# A minibinder against the phenylalanine loop of CheD

A phenylalanine sits in a methionine-rich loop of the probable chemoreceptor glutamine deamidase CheD from Fictibacillus, the target here. A helical minibinder of 70 residues lies against this loop and the neighbouring strands. All structures and binding outcomes described here are computational predictions, and none comes from an assay.

Target sequence: MDVKTVKIGLSELGFGAGSTVLRTTGLGSCVGLVLYDADKKLSGMAHIMLPHSSLARSREINEAKYADTAIKRLVFGLEEMGSRRKALRAKIAGGAEMFQMVDQSYAMRIGPRNVEAIKSGLKEWEIPLIAEHTGGSKGRTIEFDTDTCELQIKIVHQGELVI

Starting binder: MSVKEELRELVRRARELLEKVKRKGKVDREERREMARLYMAFMELLGDNEIDEEIDRLYHEIMDIVNEFN

Modelled complex:
Amino acid sequence: MDVKTVKIGLSELGFGAGSTVLRTTGLGSCVGLVLYDADKKLSGMAHIMLPHSSLARSREINEAKYADTAIKRLVFGLEEMGSRRKALRAKIAGGAEMFQMVDQSYAMRIGPRNVEAIKSGLKEWEIPLIAEHTGGSKGRTIEFDTDTCELQIKIVHQGELVI
Amino acid sequence: MSVKEELRELVRRARELLEKVKRKGKVDREERREMARLYMAFMELLGDNEIDEEIDRLYHEIMDIVNEFN
Repeated sequence: MDVKTVKIGLSELGFGAGSTVLRTTGLGSCVGLVLYDADKKLSGMAHIMLPHSSLARSREINEAKYADTAIKRLVFGLEEMGSRRKALRAKIAGGAEMFQMVDQSYAMRIGPRNVEAIKSGLKEWEIPLIAEHTGGSKGRTIEFDTDTCELQIKIVHQGELVI
Repeated sequence: MSVKEELRELVRRARELLEKVKRKGKVDREERREMARLYMAFMELLGDNEIDEEIDRLYHEIMDIVNEFN
């Protein structure tokens, strides 16, 4: 067993190369964002909780927590590892509405807000979104294989799929 | 009440509700609404704060509760 698994916690990000698998669990309304370079076999994953860093209330901002800052951190980290910006591609999963109540305000719909913010950020950075598995009402665990660029998604109490 | 105390209380209430529903063998509409409120309150409060080891544990705990409830 020679595959390295890098575990990405809540509001964290991390990187992989070669035979590395990036894994995060507990994706309810949070979104797992992967940026990758298929040619150089480089990847980064962030477990994003909130759509914009303007929501931060502490003086010390955890850049991995917010969509706008997490994308920036992933781009710069991959460039430092030798990727070029134009080579980067994205896959995302998560952003569920764990309880779909008709009387909820948009502000309480964190899942959709996260997905929208990530897509807007990817467009602004000109990073193609290759695949997504977002929305729904179930939690997800994801694993990204840096060598194959496949994102395996395990849905709580359901099956698995690969995108 | 501190943020962590509030998060702990939300998890406690969510677990209590889950255990009640498991004893009954079914979930009624009001219980589903209450679990939704607990989850949303947790997520709103979580968004305001740094994530340390305890908050990470509480997050995964409420996620497990909600996933089992649903």

Binder helices 2 and 3 flank that phenylalanine, target F99, while the turn between them lies near target L10, M49 and K65. Each step mutates the running best and is compared with it.

## The F99 loop and the binder's turn

The first step, L46->I, is predicted to leave binding about unchanged, and the starting design stays. Either isomer rests against target M49 from near the end of helix 2, so the branching seems to matter little.

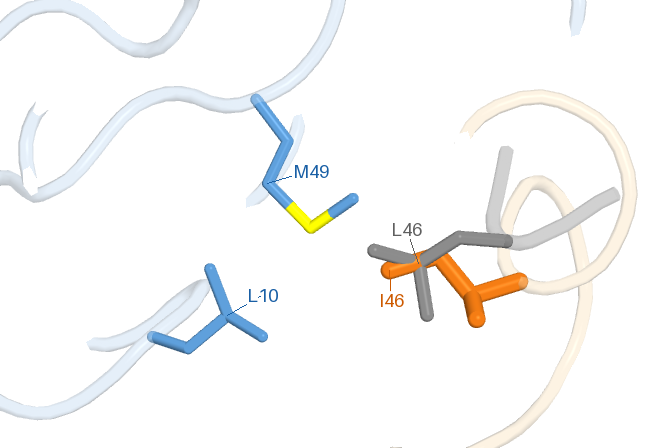
L46->I beside target L10 and M49, with the old side chain gray, the new one orange and target residues blue. Each close-up shows one of several predicted models, with close polar atoms joined by dashes; only those that persist from model to model count as bonds in the text.

R32->Y is predicted to improve binding and becomes the running best. The arginine in helix 2 only grazes target M98 and F99, whereas the tyrosine lies against F99 and M101 and hydrogen-bonds to the Q100 backbone. A flat ring probably suits this greasy loop better than a flexible, charged chain.

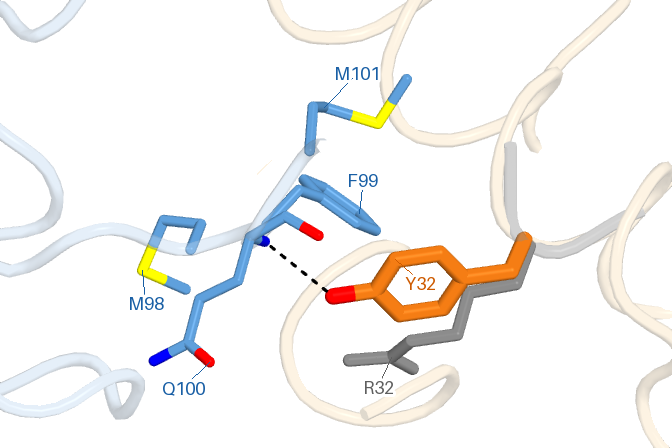
R32->Y with target M98, F99, Q100 and M101.

D48->E + E68->D comes out ahead in the prediction, and both are carried forward. The longer acid at the end of helix 2 forms a salt bridge with target R57, while position 68 in helix 3 only brushes H157 either way. The bridge is an uncertain explanation, since the mutations arrive together and D48 also makes it in the starting model.

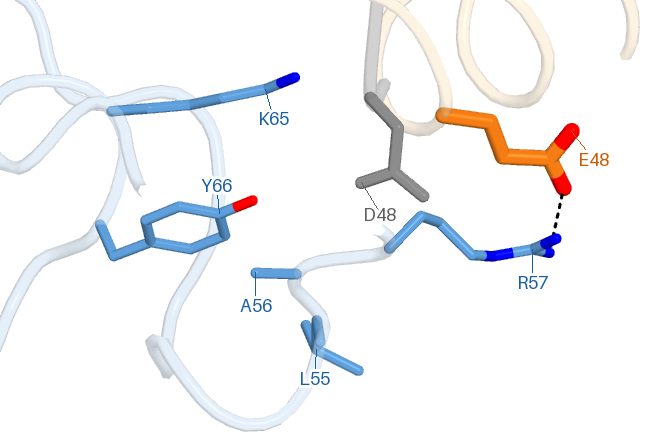
D48->E with target R57, K65 and their neighbours.

L46->F + D56->W underperforms in silico and is dropped. F46 keeps the contacts with target L10 and M49 and adds a backbone hydrogen bond to K65, and W56 in helix 3 covers G9 and L10. The binder shifts, however, with R33 and A36 leaving target M101 and Y39 leaving M98. One or both rings may be too bulky here.

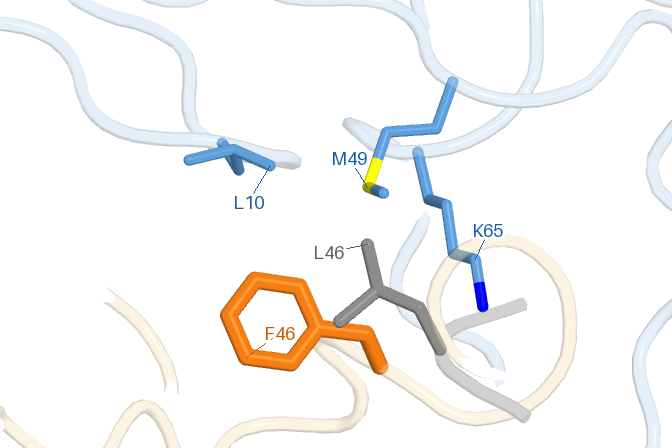
L46->F with target L10, M49 and K65.

Y32->W + M35->L is predicted to be tolerated, without displacing the running best. W32 still covers target F99 and M101 but lacks the bond to Q100, and L35 meets F99 as the methionine does. This suggests that the ring matters more than that bond. The binder shifts much as in the previous step, so movement alone does not explain the earlier loss.

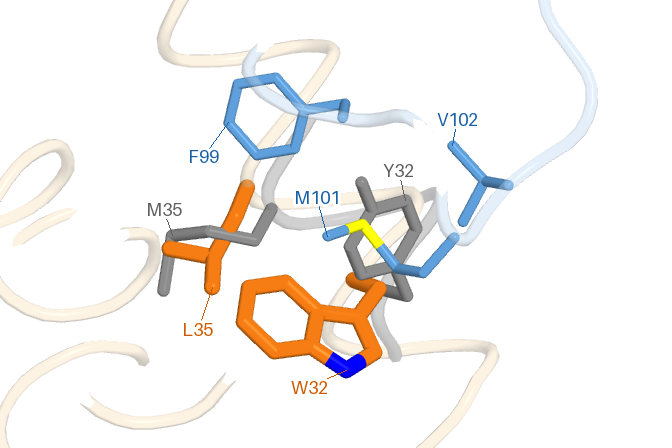
Y32->W + M35->L near target F99, M101 and V102, with the old binder laid onto the new pose.

G47->A scores about level and is not adopted. The backbone hydrogen bond to target K65 persists, and the added methyl group near the end of helix 2 reaches L50 without evident benefit.

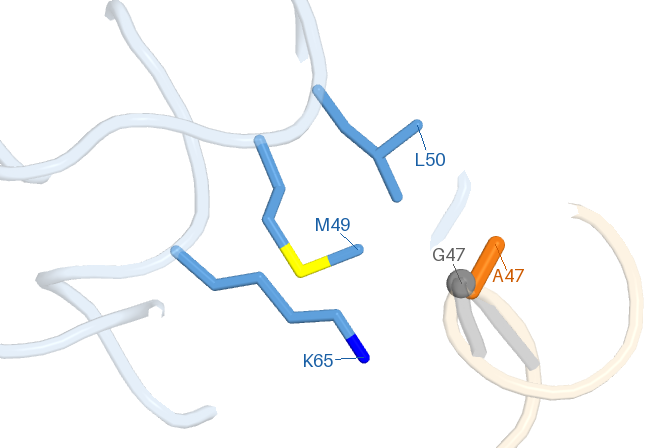
G47->A with target M49, L50 and K65.

Y32->L + N70->I is predicted to impair binding severely. L32 trades target F99, M101 and the Q100 bond for V102. At the binder's C-terminus, I70 touches M98 and F99 but cannot make the asparagine's hydrogen bond to the M98 backbone. Binder R33 and A36 also lose M101, and F69 loses F99. The hold on the loop appears to loosen from both sides, though neither mutation can be singled out.

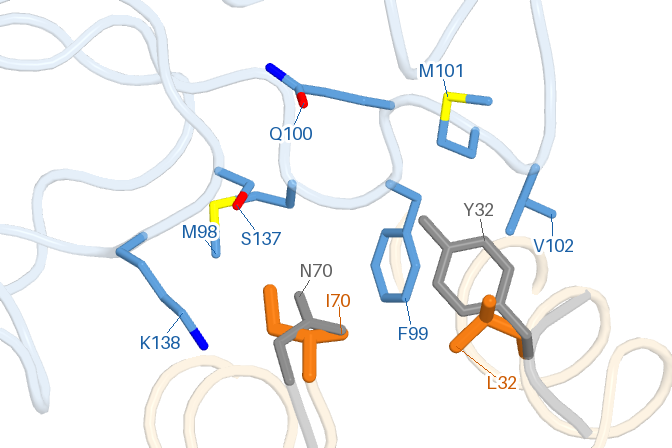
Y32->L + N70->I with the target's M98 to V102 stretch, S137 and K138.

## The polar rim and the helix faces

E48->A + H60->A makes little difference by the score, and the running best stands. A48 still touches target R57 without a salt bridge, and A60 in helix 3 gives up the histidine's hydrogen bond to T25. Neither interaction looks essential, which casts further doubt on the bridge as the source of the earlier gain.

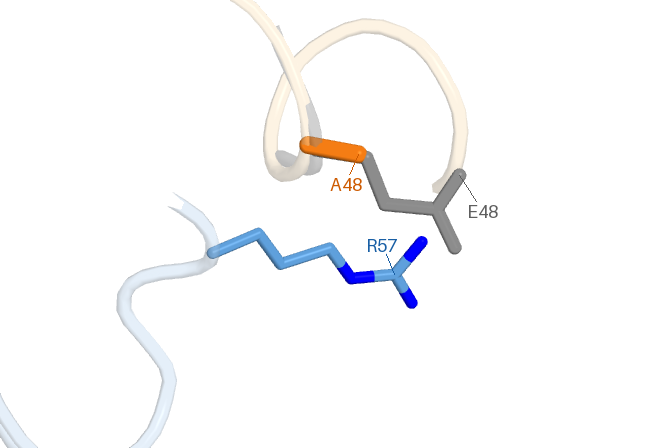
E48->A beside target R57.

A36->Q + D56->Q is neutral in the prediction and is left behind. Q36 in helix 2 keeps the alanine's contacts with target F99 and M101. Q56 reaches G9 and L10 and hydrogen-bonds to E12 and the L10 backbone. Binder H60 and N67 lose their bonds to T25 and G139, perhaps offsetting these additions.

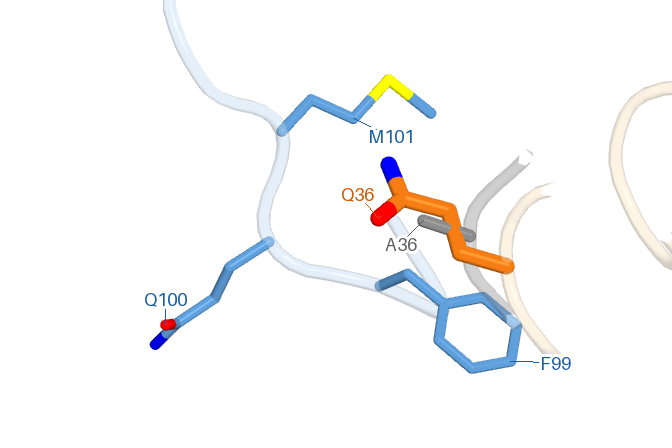
A36->Q with target F99, Q100 and M101.

M40->F + N67->F also comes out about even and is not kept. F40 in helix 2 meets target F99, Q104 and M108, where the methionine makes only glancing contact. F67 in helix 3 spreads over G26, G28, M98, G139 and V156, but gives up the asparagine's bond to the G139 backbone. Binder R33 and A36 lose M101, so the rings may be exchanging one contact for another.

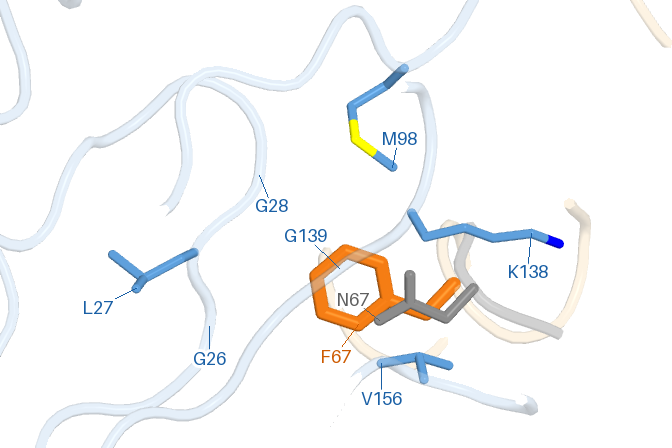
N67->F among target G26, G28, M98, G139 and V156.

M43->N + I51->L is predicted to be highly damaging. Position 43 in helix 2 loses only a faint contact with target S29, L51 in the turn still meets L10, and binder N70 loses a backbone bond to K138. These small changes do not explain so large a drop. The cause could lie within the binder, as asparagine is a poor helix former.

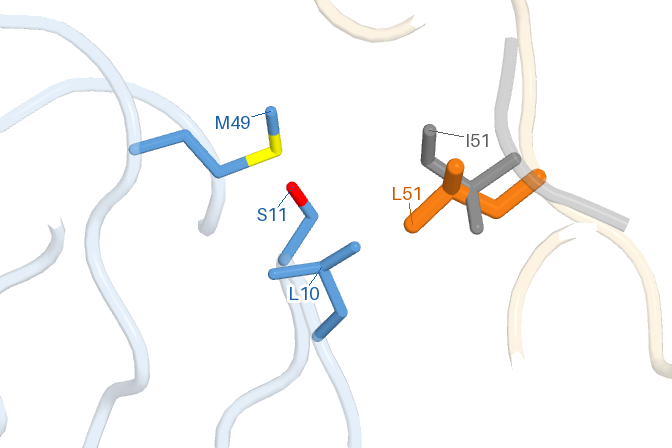
I51->L with target L10, S11 and M49.

## The T25 strand and its surroundings

G47->A + H60->Q is superior by the score and becomes the running best. A47 again reaches target L50, while Q60 lies against T25 and hydrogen-bonds to both its side chain and its backbone. Binder L46 gains a backbone bond to K65 and D56 bonds to the L10 backbone, although D56 now sits near the like-charged E12 and E48 leaves R57. Because G47->A alone is neutral, the gain probably comes from the glutamine or from the pairing. A flexible amide, able to donate and accept hydrogen bonds, suits a strand edge.

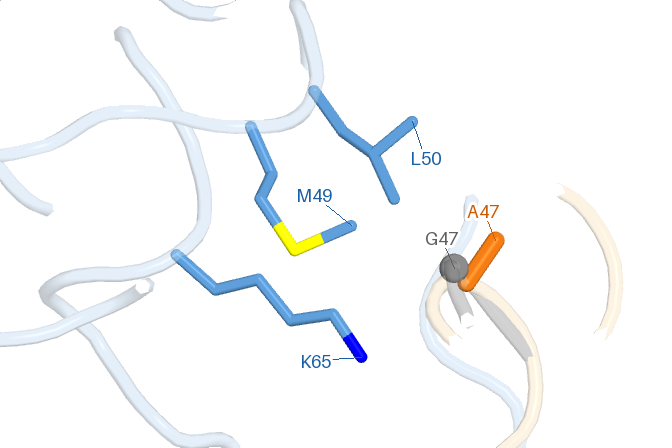
G47->A with target M49, L50 and K65.

With Y59->F + V66->N, both in helix 3, the design falls far behind in the prediction. F59 keeps target L10 and G26 and adds H47, but has no hydroxyl to bond with the G26 backbone. N66 loses M98 and puts a polar amide against F99. Either change could account for the drop.

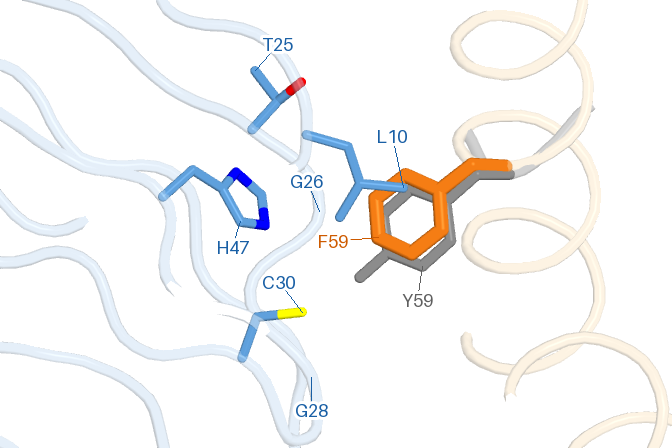
Y59->F with target L10, T25, G26 and H47.

R33->N has no appreciable effect in silico and is not adopted. Both residues touch target M101 from helix 2, so the positive charge seems dispensable.

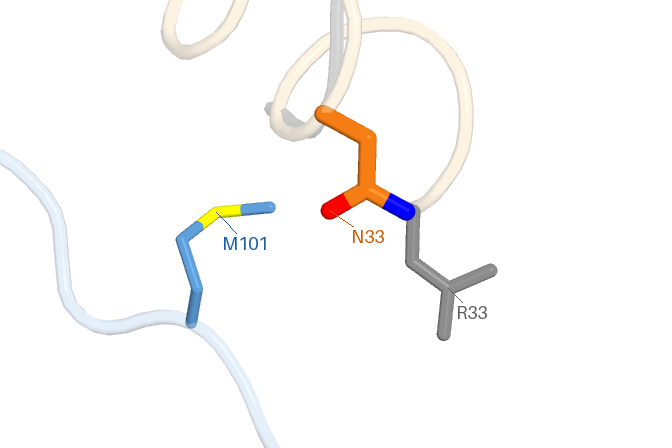
R33->N beside target M101.

E44->G + N67->F scores on a par with the running best, which stays. Position 44 in helix 2 has no lasting target contact in either form. F67 extends beyond target V156 to G26, M98 and G139 and makes a backbone bond to H157, while binder D56 loses its bond to L10. Any benefit from the ring could be masked by glycine weakening the helix.

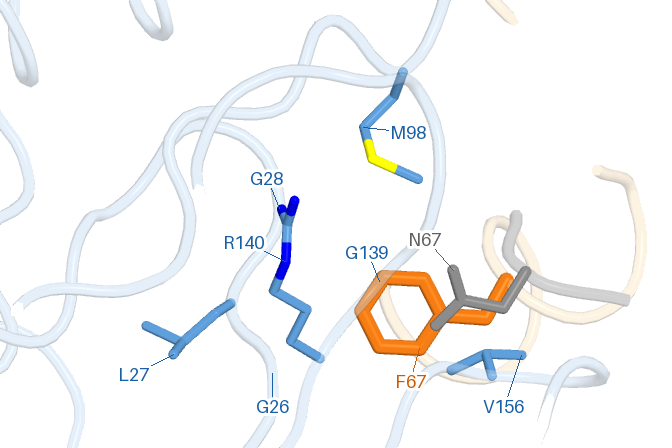
N67->F with target G26, M98, G139 and V156.

M40->F + N67->F, now on the background carrying A47 and Q60, is predicted to be tolerated but no better. The rings occupy the same patches as before, and binder Y32 gains target V102 and a bond to the M101 backbone. Binder D56 loses its L10 bond and M63 leaves G26. Once again, broader contact brings no predicted advantage.

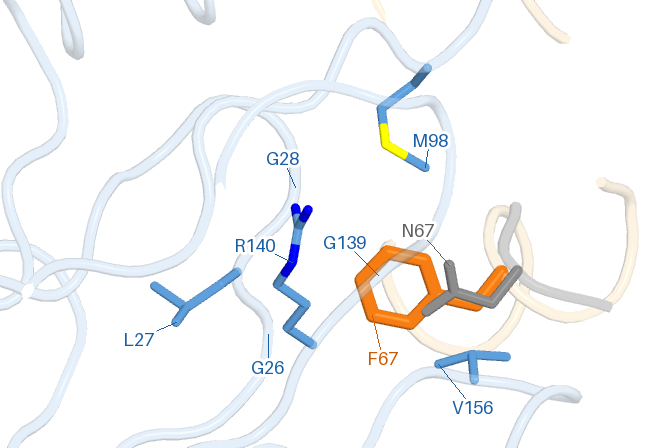
N67->F among target G26, G28, M98, G139 and V156.

## What the site asks of a binder

The best design carries R32->Y + G47->A + D48->E + H60->Q + E68->D. It comes out far ahead of the start in the prediction, with a confidently modelled interface.

Final binder: MSVKEELRELVRRARELLEKVKRKGKVDREEYREMARLYMAFMELLAENEIDEEIDRLYQEIMDIVNDFN

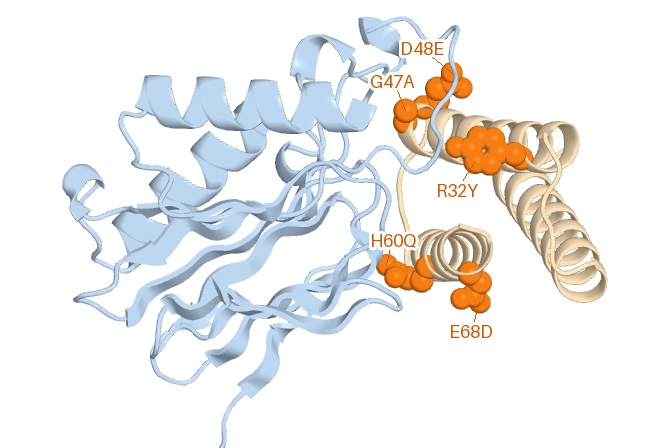
The final complex, with the target pale blue, the binder pale orange and the side chains that differ from the start as orange spheres.

The predictions favor a largely hydrophobic collar around target M98, F99 and M101, built from binder positions 32, 35, 36, 39, 66 and 69. An aromatic ring at 32 has the clearest support, with tyrosine giving the only gain from a single mutation. They also favor polar groups that reach the target's backbone: Q60 at T25 and, judging from paired mutations, Y59 at G26 and N70 at M98. Around the turn, aliphatic residues at 46, 47 and 51 meet target M49, L50 and L10, while the binder's backbone bonds to K65.

Charge at binder positions 33 and 48 appears optional, and phenylalanines at 40 and 67 add contact without predicted benefit. The changes to avoid are known only as pairs: large rings at 46 and 56, leucine at 32 with isoleucine at 70, asparagine at 43 with leucine at 51, and phenylalanine at 59 with asparagine at 66.